User: What surface of the target does this nanobody cover? The target is an RNA-binding protein KhpB N-terminal domain-containing protein from a Candidatus Bathyarchaeota archaeon.

Target sequence: MPEIIIDVSELKSKANGETIRELEDFLREKLGIEISFAGDEARIDSENIKKSYLKVILKKFLHKVDLKENFRVLSKGNNIFMFKERKVWVPPEE

Starting nanobody: QVQLQESGGGLVQAGGSLRLSCAASGSIGSISAMGWYRQAPGKQREFVAISIKGLLYYAGSVKGRFTISRDNAKNTVYLQMNSLEPEDTAVYYCNVRADGTQYWGQGTQVTVSA

Here is the predicted structure of the unmutated complex.
């Protein structure tokens, strides 16, 4: 069964180290599964997670940490998601 | 609830410097962002600088002259303002985002004389 890969390379390089740890905790809480981060990838070894649901959860994470204006969630083929830095940042609305 | 205390404003001549501080206190949850906005008389409040999870952003008009920094242990954000111009005259407001909620300070006046 294929692993799901979350590419955190851009998120890790731009945001502080707490952010990656927060992502780990968030995913463990929401999905109830073991998550492995190695280098620039988080790997989820689960047959029971729908990709569309995971994309929603990743977007919810960005909102929770106020990075929705900085990153978007990109699908990169089968079972790969990426936090992609947006080209233009705008200030959050007041 | 979070209480914000700005300080460091004042009157300065063009070319001078000021350092603003904003300390957050009270029932502080998880702070994701701390930043600064400003409002000149007769104008809408505008973005100046913000720190979001370690990422730093600046308005184009202040880039290179202003520097934002944070002391997370004190829940305090700073704005170092160098090479001040009369156009920087405004009330400067601290903005803190925590647990999905925004908080605004009361503002501190910065006046730059020619």
């Amino acid at each position: 069964m294929p692993e799901i890969i979350i590419d955190v390379s851009e998120l890790k390089s731009k945001a502080n180290g707490e952010t990656i740890r927060e992502l780990e905790d968030f995913l463990r809480e929401k999905l109830g599964i073991e998550i492995s981060f190695a280098g620039d990838e988080a790997r989820i070894d689960s047959e029971n997670i729908k990709k569309s649901y995971l994309k929603v959860i990743l977007k919810k994470f960005l909102h929770k940490v106020d990075l929705k204006e900085n990153f978007r969630v990109l699908s990169k083929g089968n079972n790969i998601f990426m936090f992609k830095e947006r080209k233009v940042w705008v200030p959050p609305e007041e | 609830q979070v209480q914000l205390q700005e300080s460091g404003g004042g009157l300065v001549q063009a070319g001078g410097s000021l350092r603003l501080s904003c300390a957050a206190s009270g029932s502080i949850g998880s702070i994701s962002a701390m930043g600064w906005y400003r409002q000149a008389p007769g104008k809408q409040r505008e973005f100046v600088a913000i720190s979001i999870k370690g990422l730093l952003y600046y308005a184009g008009s202040v880039k290179g002259r202003f520097t934002i920094s944070r002391d997370n242990a004190k829940n305090t954000v700073y704005l170092q303002m160098n090479s001040l111009e009369p156009e920087d005259t405004a009330v400067y407001y601290c903005n803190v985002r925590a647990d999905g909620t925004q908080y605004w300070g009361q503002g501190t006046q910065v006046t730059v004389s020619a």

Advisor: It covers a patch of helices and loops around target A15, N16, E22, V65, D66, L67 and N70, plus the tail from W89 to E94. The binder's CDR1 and CDR2 meet the main patch, while CDR3 and several framework residues reach the tail. Numbering is sequential along each chain, not an antibody scheme. All structures and binding effects here are computed, not measured.

User: With the starting design as the incumbent, what does I52M do in CDR2?

Advisor: It is a far poorer predicted binder. Binder I52 nestles against target D66, L67 and W89, and with methionine no reliable complex emerges. A compact, branched side chain probably fits there better than a flexible one.

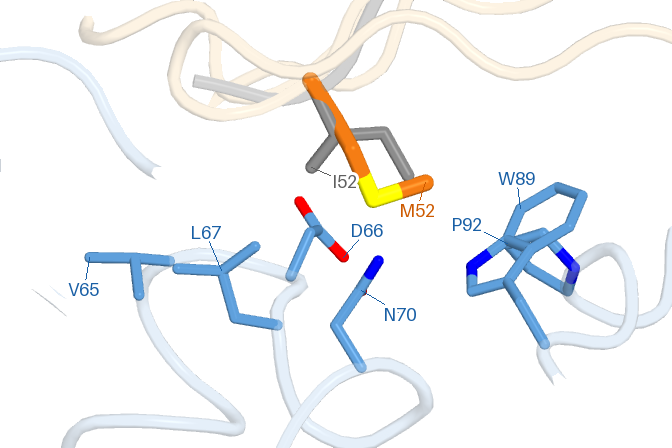
I52M overlaid on the incumbent's pose near target D66, L67 and W89, with the old side chain gray, the new one orange and target residues blue. These views use one predicted model apiece and draw its polar contacts as dashes; the description keeps to bonds found in a majority of the models.

User: What about Y57Q, also in CDR2?

Advisor: Predicted affinity is about the same, so the incumbent stays. Binder Y57 hydrogen-bonds to target N70 and lies against N70 and W89. Glutamine keeps only the W89 contact, but binder L55 now reaches N70, which may compensate.

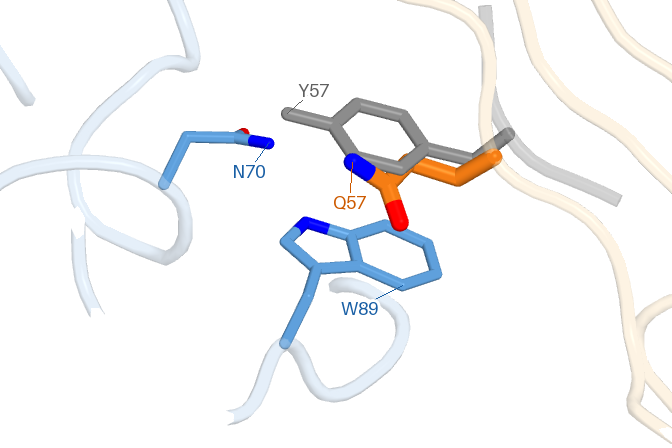
Y57Q with target N70 and W89.

User: How does G54Q fare?

Advisor: It scores below the incumbent. Binder G54, in CDR2, only grazes target N16, and the glutamine candidate cannot be placed with confidence. The loop may need glycine's small size or backbone freedom.

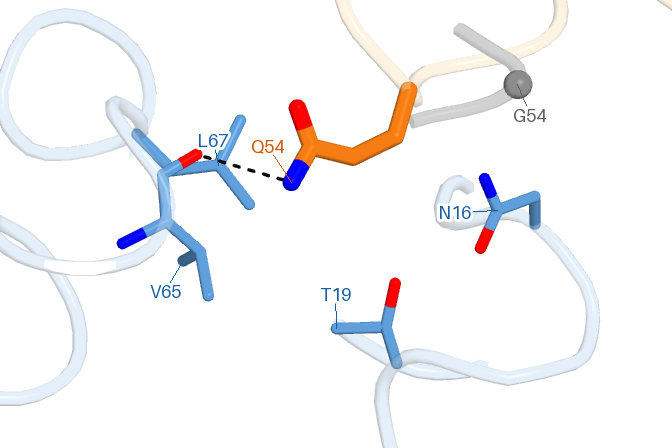
G54Q with target N16, T19, V65 and L67.

User: And Q102M in CDR3?

Advisor: That replacement is predicted to diminish binding sharply. Binder Q102 rests against target E94, whereas the methionine candidate has no dependable binding mode. A polar amide plausibly suits this acidic tail better than a hydrophobic chain.

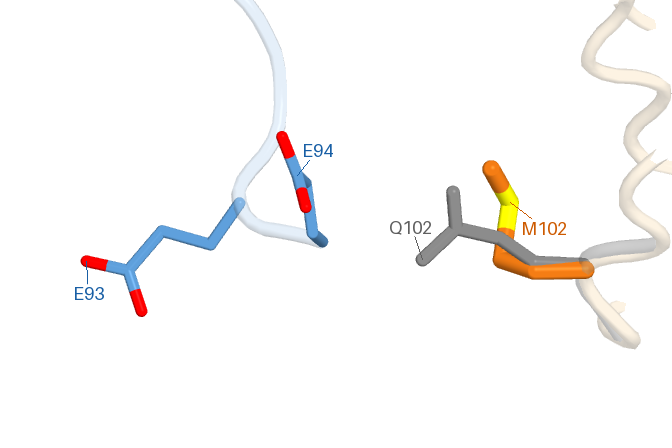
Q102M overlaid on the incumbent's pose beside target E93 and E94.

User: What happens with Y57F?

Advisor: Predicted affinity is much lower, and the docking becomes uncertain. Phenylalanine lacks the hydroxyl that lets binder Y57 bond to target N70. Yet glutamine loses that bond harmlessly, so the trouble may be a wholly nonpolar ring beside a polar target residue.

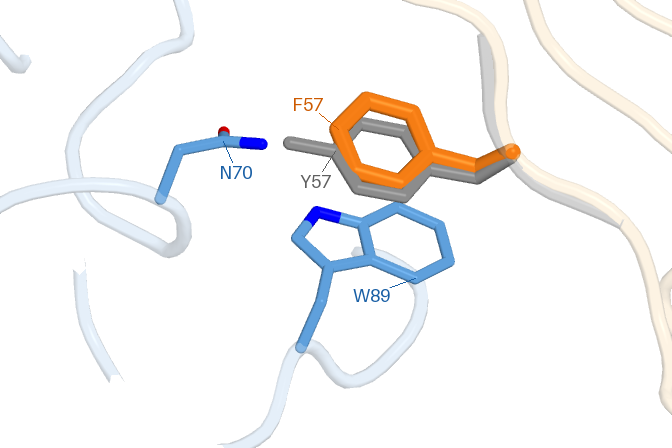
Y57F overlaid on the incumbent's pose beside target N70 and W89.

User: What does S32H do in CDR1?

Advisor: The candidate scores far below the incumbent. Binder S32 sits against target V65 and D66 and hydrogen-bonds to D66. Histidine yields no trustworthy complex, perhaps because its ring is too large for the space serine occupies.

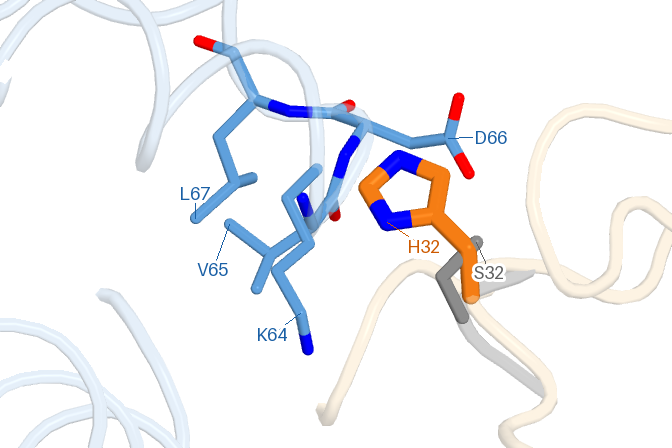
S32H overlaid on the incumbent's pose near target K64, V65, D66 and L67.

User: How about G54K?

Advisor: It is a much poorer predicted binder, with no settled placement on the target. Glycine's slight contact with target N16 hardly explains this. Since both lysine and glutamine do badly, I suspect crowding or strain in the binder's loop.

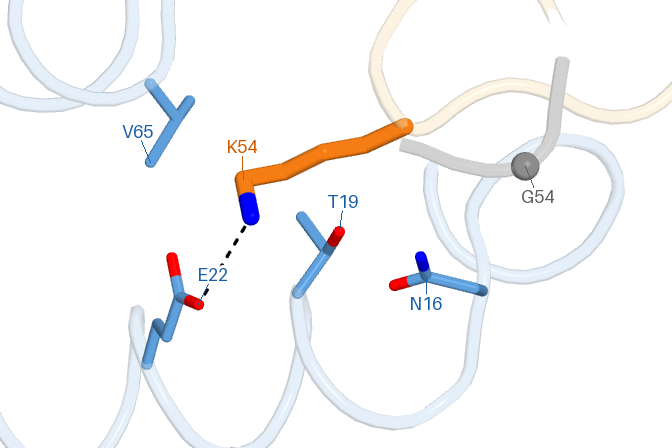
G54K with target N16, T19, E22 and V65.

User: Where does I52W come out?

Advisor: Far below the incumbent, and its modelled position is unreliable. Tryptophan is probably too bulky for isoleucine's niche among target D66, L67 and W89. Taken with methionine, it suggests that shape matters here as well as hydrophobicity.

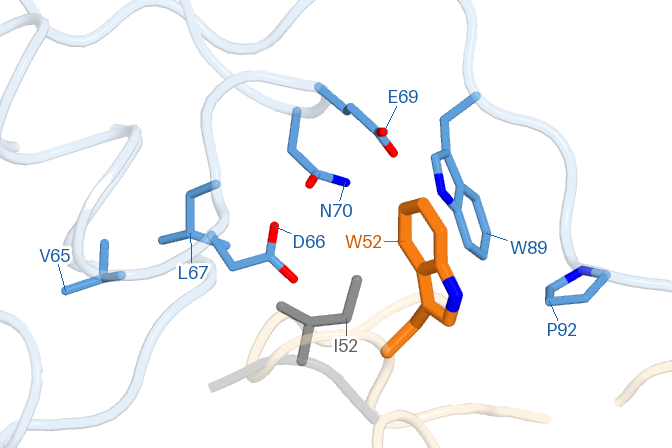
I52W with target V65, D66, L67, N70, W89 and P92.

User: What is the effect of L55T in CDR2?

Advisor: Predicted affinity falls steeply. Binder L55 covers target K14 and A15, and the threonine candidate finds no convincing fit. Being shorter and more polar, threonine may leave that surface poorly covered.

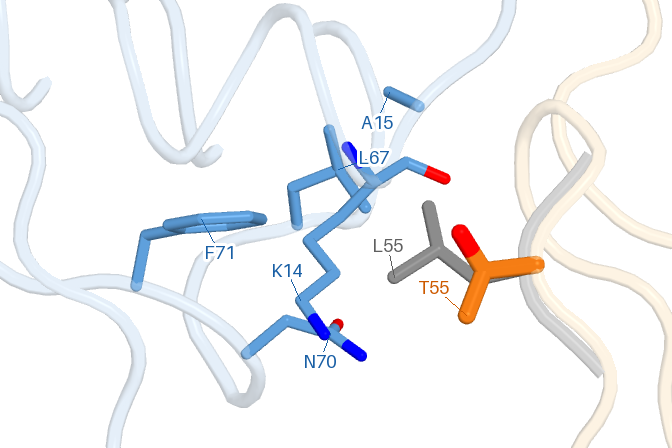
L55T overlaid on the incumbent's pose near target K14, A15, L67, N70 and F71.

User: And K53G, in the same loop?

Advisor: This candidate is a poorer predicted binder. Binder K53 forms a salt bridge with target E22, leans on V65 and L67, and makes a backbone-to-backbone hydrogen bond with N16. With glycine the complex is uncertain, presumably because the side-chain contacts vanish and the loop loosens.

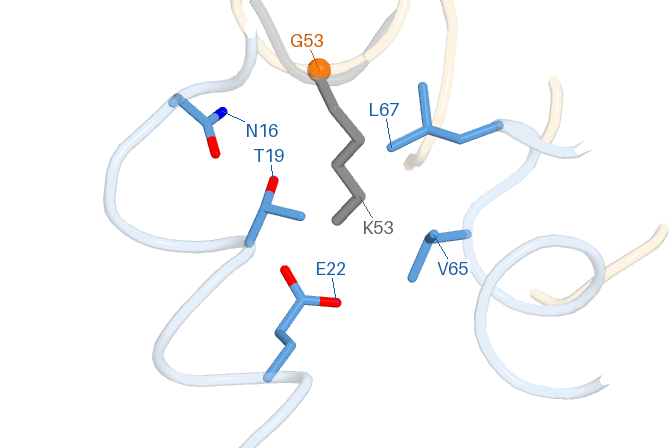
K53G overlaid on the incumbent's pose near target N16, T19, E22, V65 and L67.

User: What does Q102E give?

Advisor: Much lower predicted affinity, without a credible bound arrangement. Glutamate keeps the shape of binder Q102 but would put a negative charge against target E94, with E93 next door. Repulsion is the likely cause.

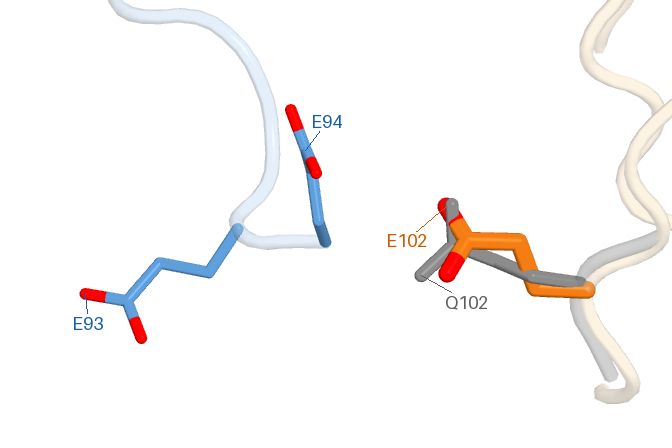
Q102E overlaid on the incumbent's pose beside target E93 and E94.

User: How does K53M fare?

Advisor: It is predicted to boost binding greatly and becomes the incumbent. Methionine gives up lysine's salt bridge to target E22 but keeps the V65 and L67 contacts and the backbone bond with N16. It adds contact with T19 and another hydrogen bond from its backbone to N16, while binder S30 now bonds to E22. Considering glycine too, this site seems to reward a long, nonpolar side chain more than a charge.

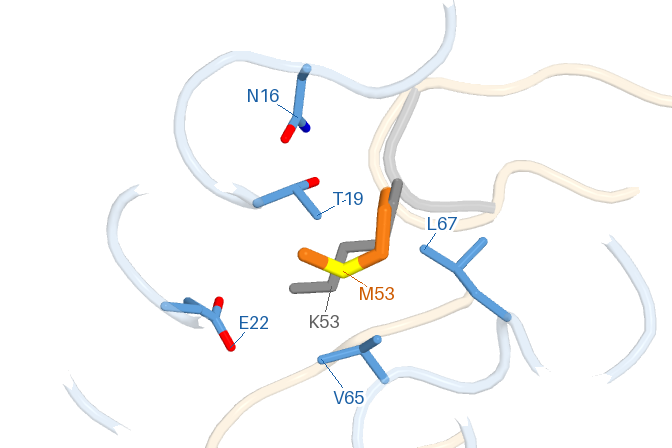
K53M with target N16, T19, E22, V65 and L67.

User: On that background, what does R97L do in CDR3?

Advisor: It scores far below the new incumbent. Binder R97 lies against target D66 and P92, forms a salt bridge with D66 and hydrogen-bonds to the E93 backbone. Leucine can supply neither polar interaction, which probably explains why no reliable complex forms.

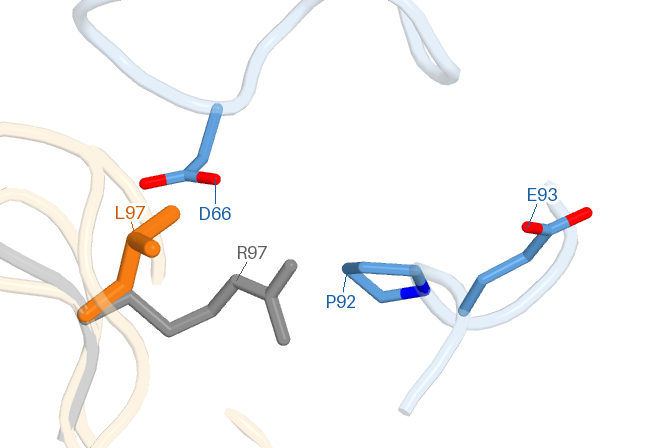
R97L overlaid on the incumbent's pose near target D66, P92 and E93.

User: What about L55W?

Advisor: The replacement is predicted to diminish binding severely, leaving the docking in doubt. Tryptophan may overfill the spot where binder L55 meets target K14 and A15. As threonine also does badly, a medium-sized hydrophobic side chain looks most suitable.

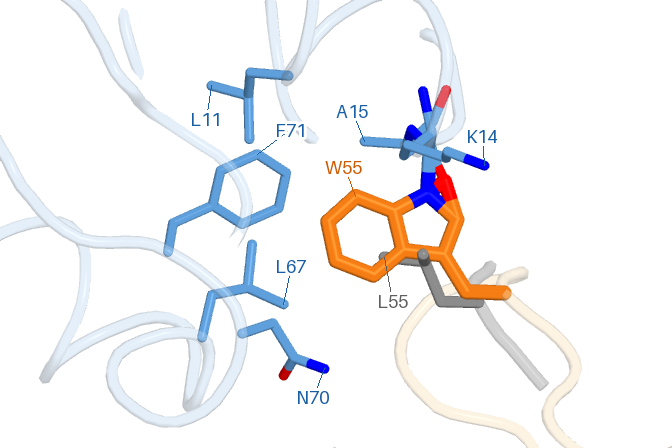
L55W with target L11, K14, A15, L67, N70 and F71.

User: And S30L in CDR1?

Advisor: Predicted affinity is higher, so this candidate takes over as the incumbent, carrying K53M with it. Serine's hydrogen bond to target E22 gives way to leucine resting against E18 and E22 on the helix. Glutamates have nonpolar stems, and covering them may be worth more than a hydrogen bond that competes with water.

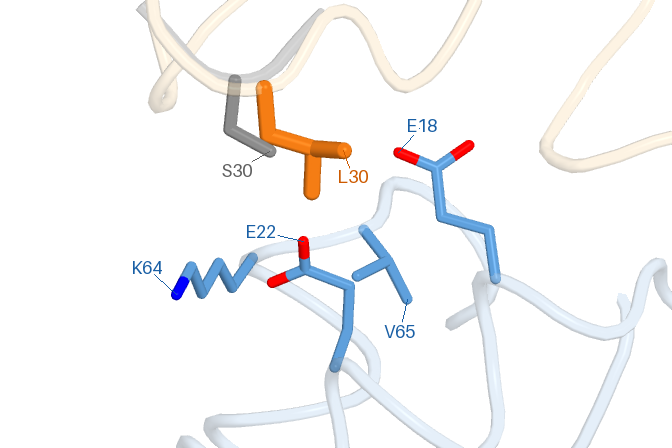
S30L with target E18, E22, K64 and V65.

User: What happens with Y57D?

Advisor: It is a poorer predicted binder than the incumbent. Aspartate keeps contact with target W89 but loses tyrosine's contact and hydrogen bond with N70. Binder L55 gains contacts with target L67 and N70, while binder R97 loses its bond to the E93 backbone. A short, charged side chain may be a poor neighbor for W89, though the contacts do not settle the cause.

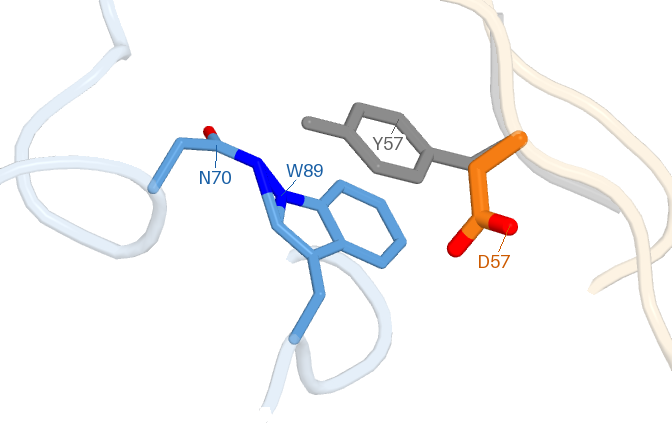
Y57D with target N70 and W89.

User: How does S32G compare?

Advisor: It scores below the incumbent. Glycine loses serine's hydrogen bond to target D66 and only brushes V65 and D66. Binder L30 picks up V65 and binder A33 picks up D66, apparently without making up the loss. Alongside histidine, this points to a small side chain that can hydrogen-bond.

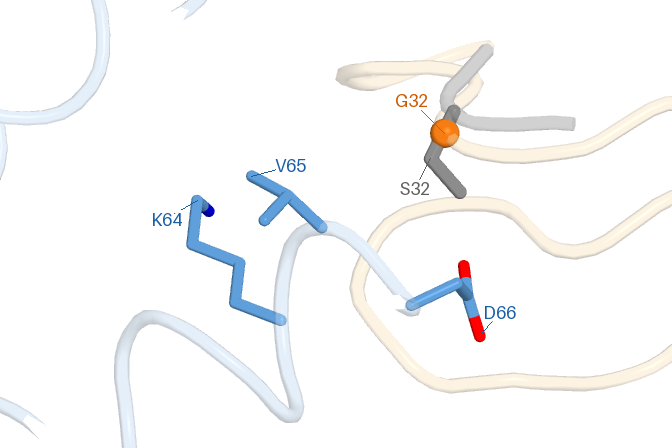
S32G with target K64, V65 and D66.

User: What does Y57Q do with K53M and S30L present?

Advisor: Here it is a better predicted binder and becomes the incumbent. As before, glutamine keeps target W89 and gives up tyrosine's interactions with N70, which binder L55 then touches. These contact changes do not explain why a previously neutral replacement now helps, but its value appears to depend on the rest of the binder.

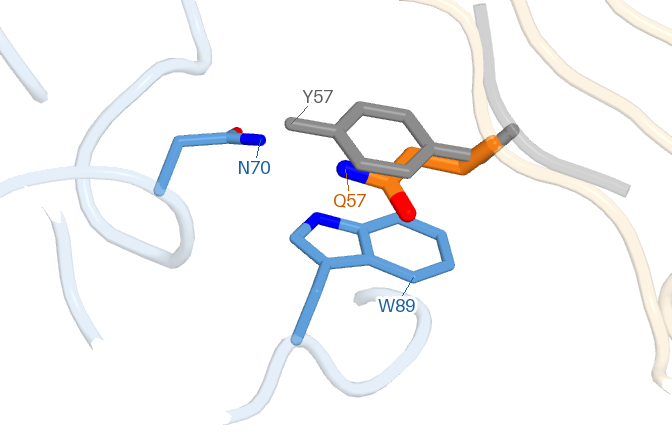
Y57Q with target N70 and W89.

User: Which design is best overall?

Advisor: S30L+K53M+Y57Q, which scores far above the starting design and has a confidently modelled interface.

Its sequence is: QVQLQESGGGLVQAGGSLRLSCAASGSIGLISAMGWYRQAPGKQREFVAISIMGLLQYAGSVKGRFTISRDNAKNTVYLQMNSLEPEDTAVYYCNVRADGTQYWGQGTQVTVSA

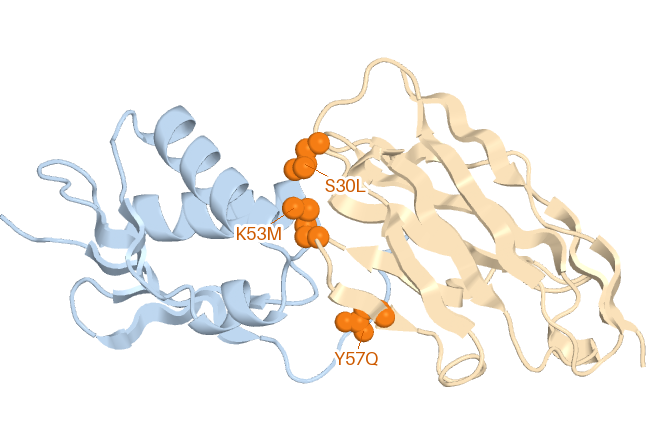
The whole final complex, with the target pale blue, the binder pale orange and side chains that differ from the start shown as orange spheres.

User: What does this target want from a binder?

Advisor: The predictions favor well-fitted hydrophobic side chains in CDR2. Binder I52 meets target D66, L67 and W89; M53 covers T19, V65 and L67 while its backbone bonds to N16; and L55 spans K14, A15, N70 and F71. They also favor glycine at binder position 54, leucine at 30 against target E22, and a neutral polar residue at 57 beside target W89, preferably glutamine once L30 and M53 are present.

The favored polar partners for target D66 are binder S32, with a hydrogen bond, and R97, with a salt bridge. At the target's tail, binder Q102 meets E94. The framework contributes too, though no candidate varies it: binder F47 and I50 lie against target W89, Y37 and W104 touch E94, and R45 forms a salt bridge with it.

The predictions argue against extra bulk at binder positions 32, 52, 54 and 55, methionine at 52, and trimming the side chains at 32, 53 or 55. They also disfavor phenylalanine or aspartate at 57, leucine at 97, and methionine or a negative charge at 102, next to the target's acidic tail.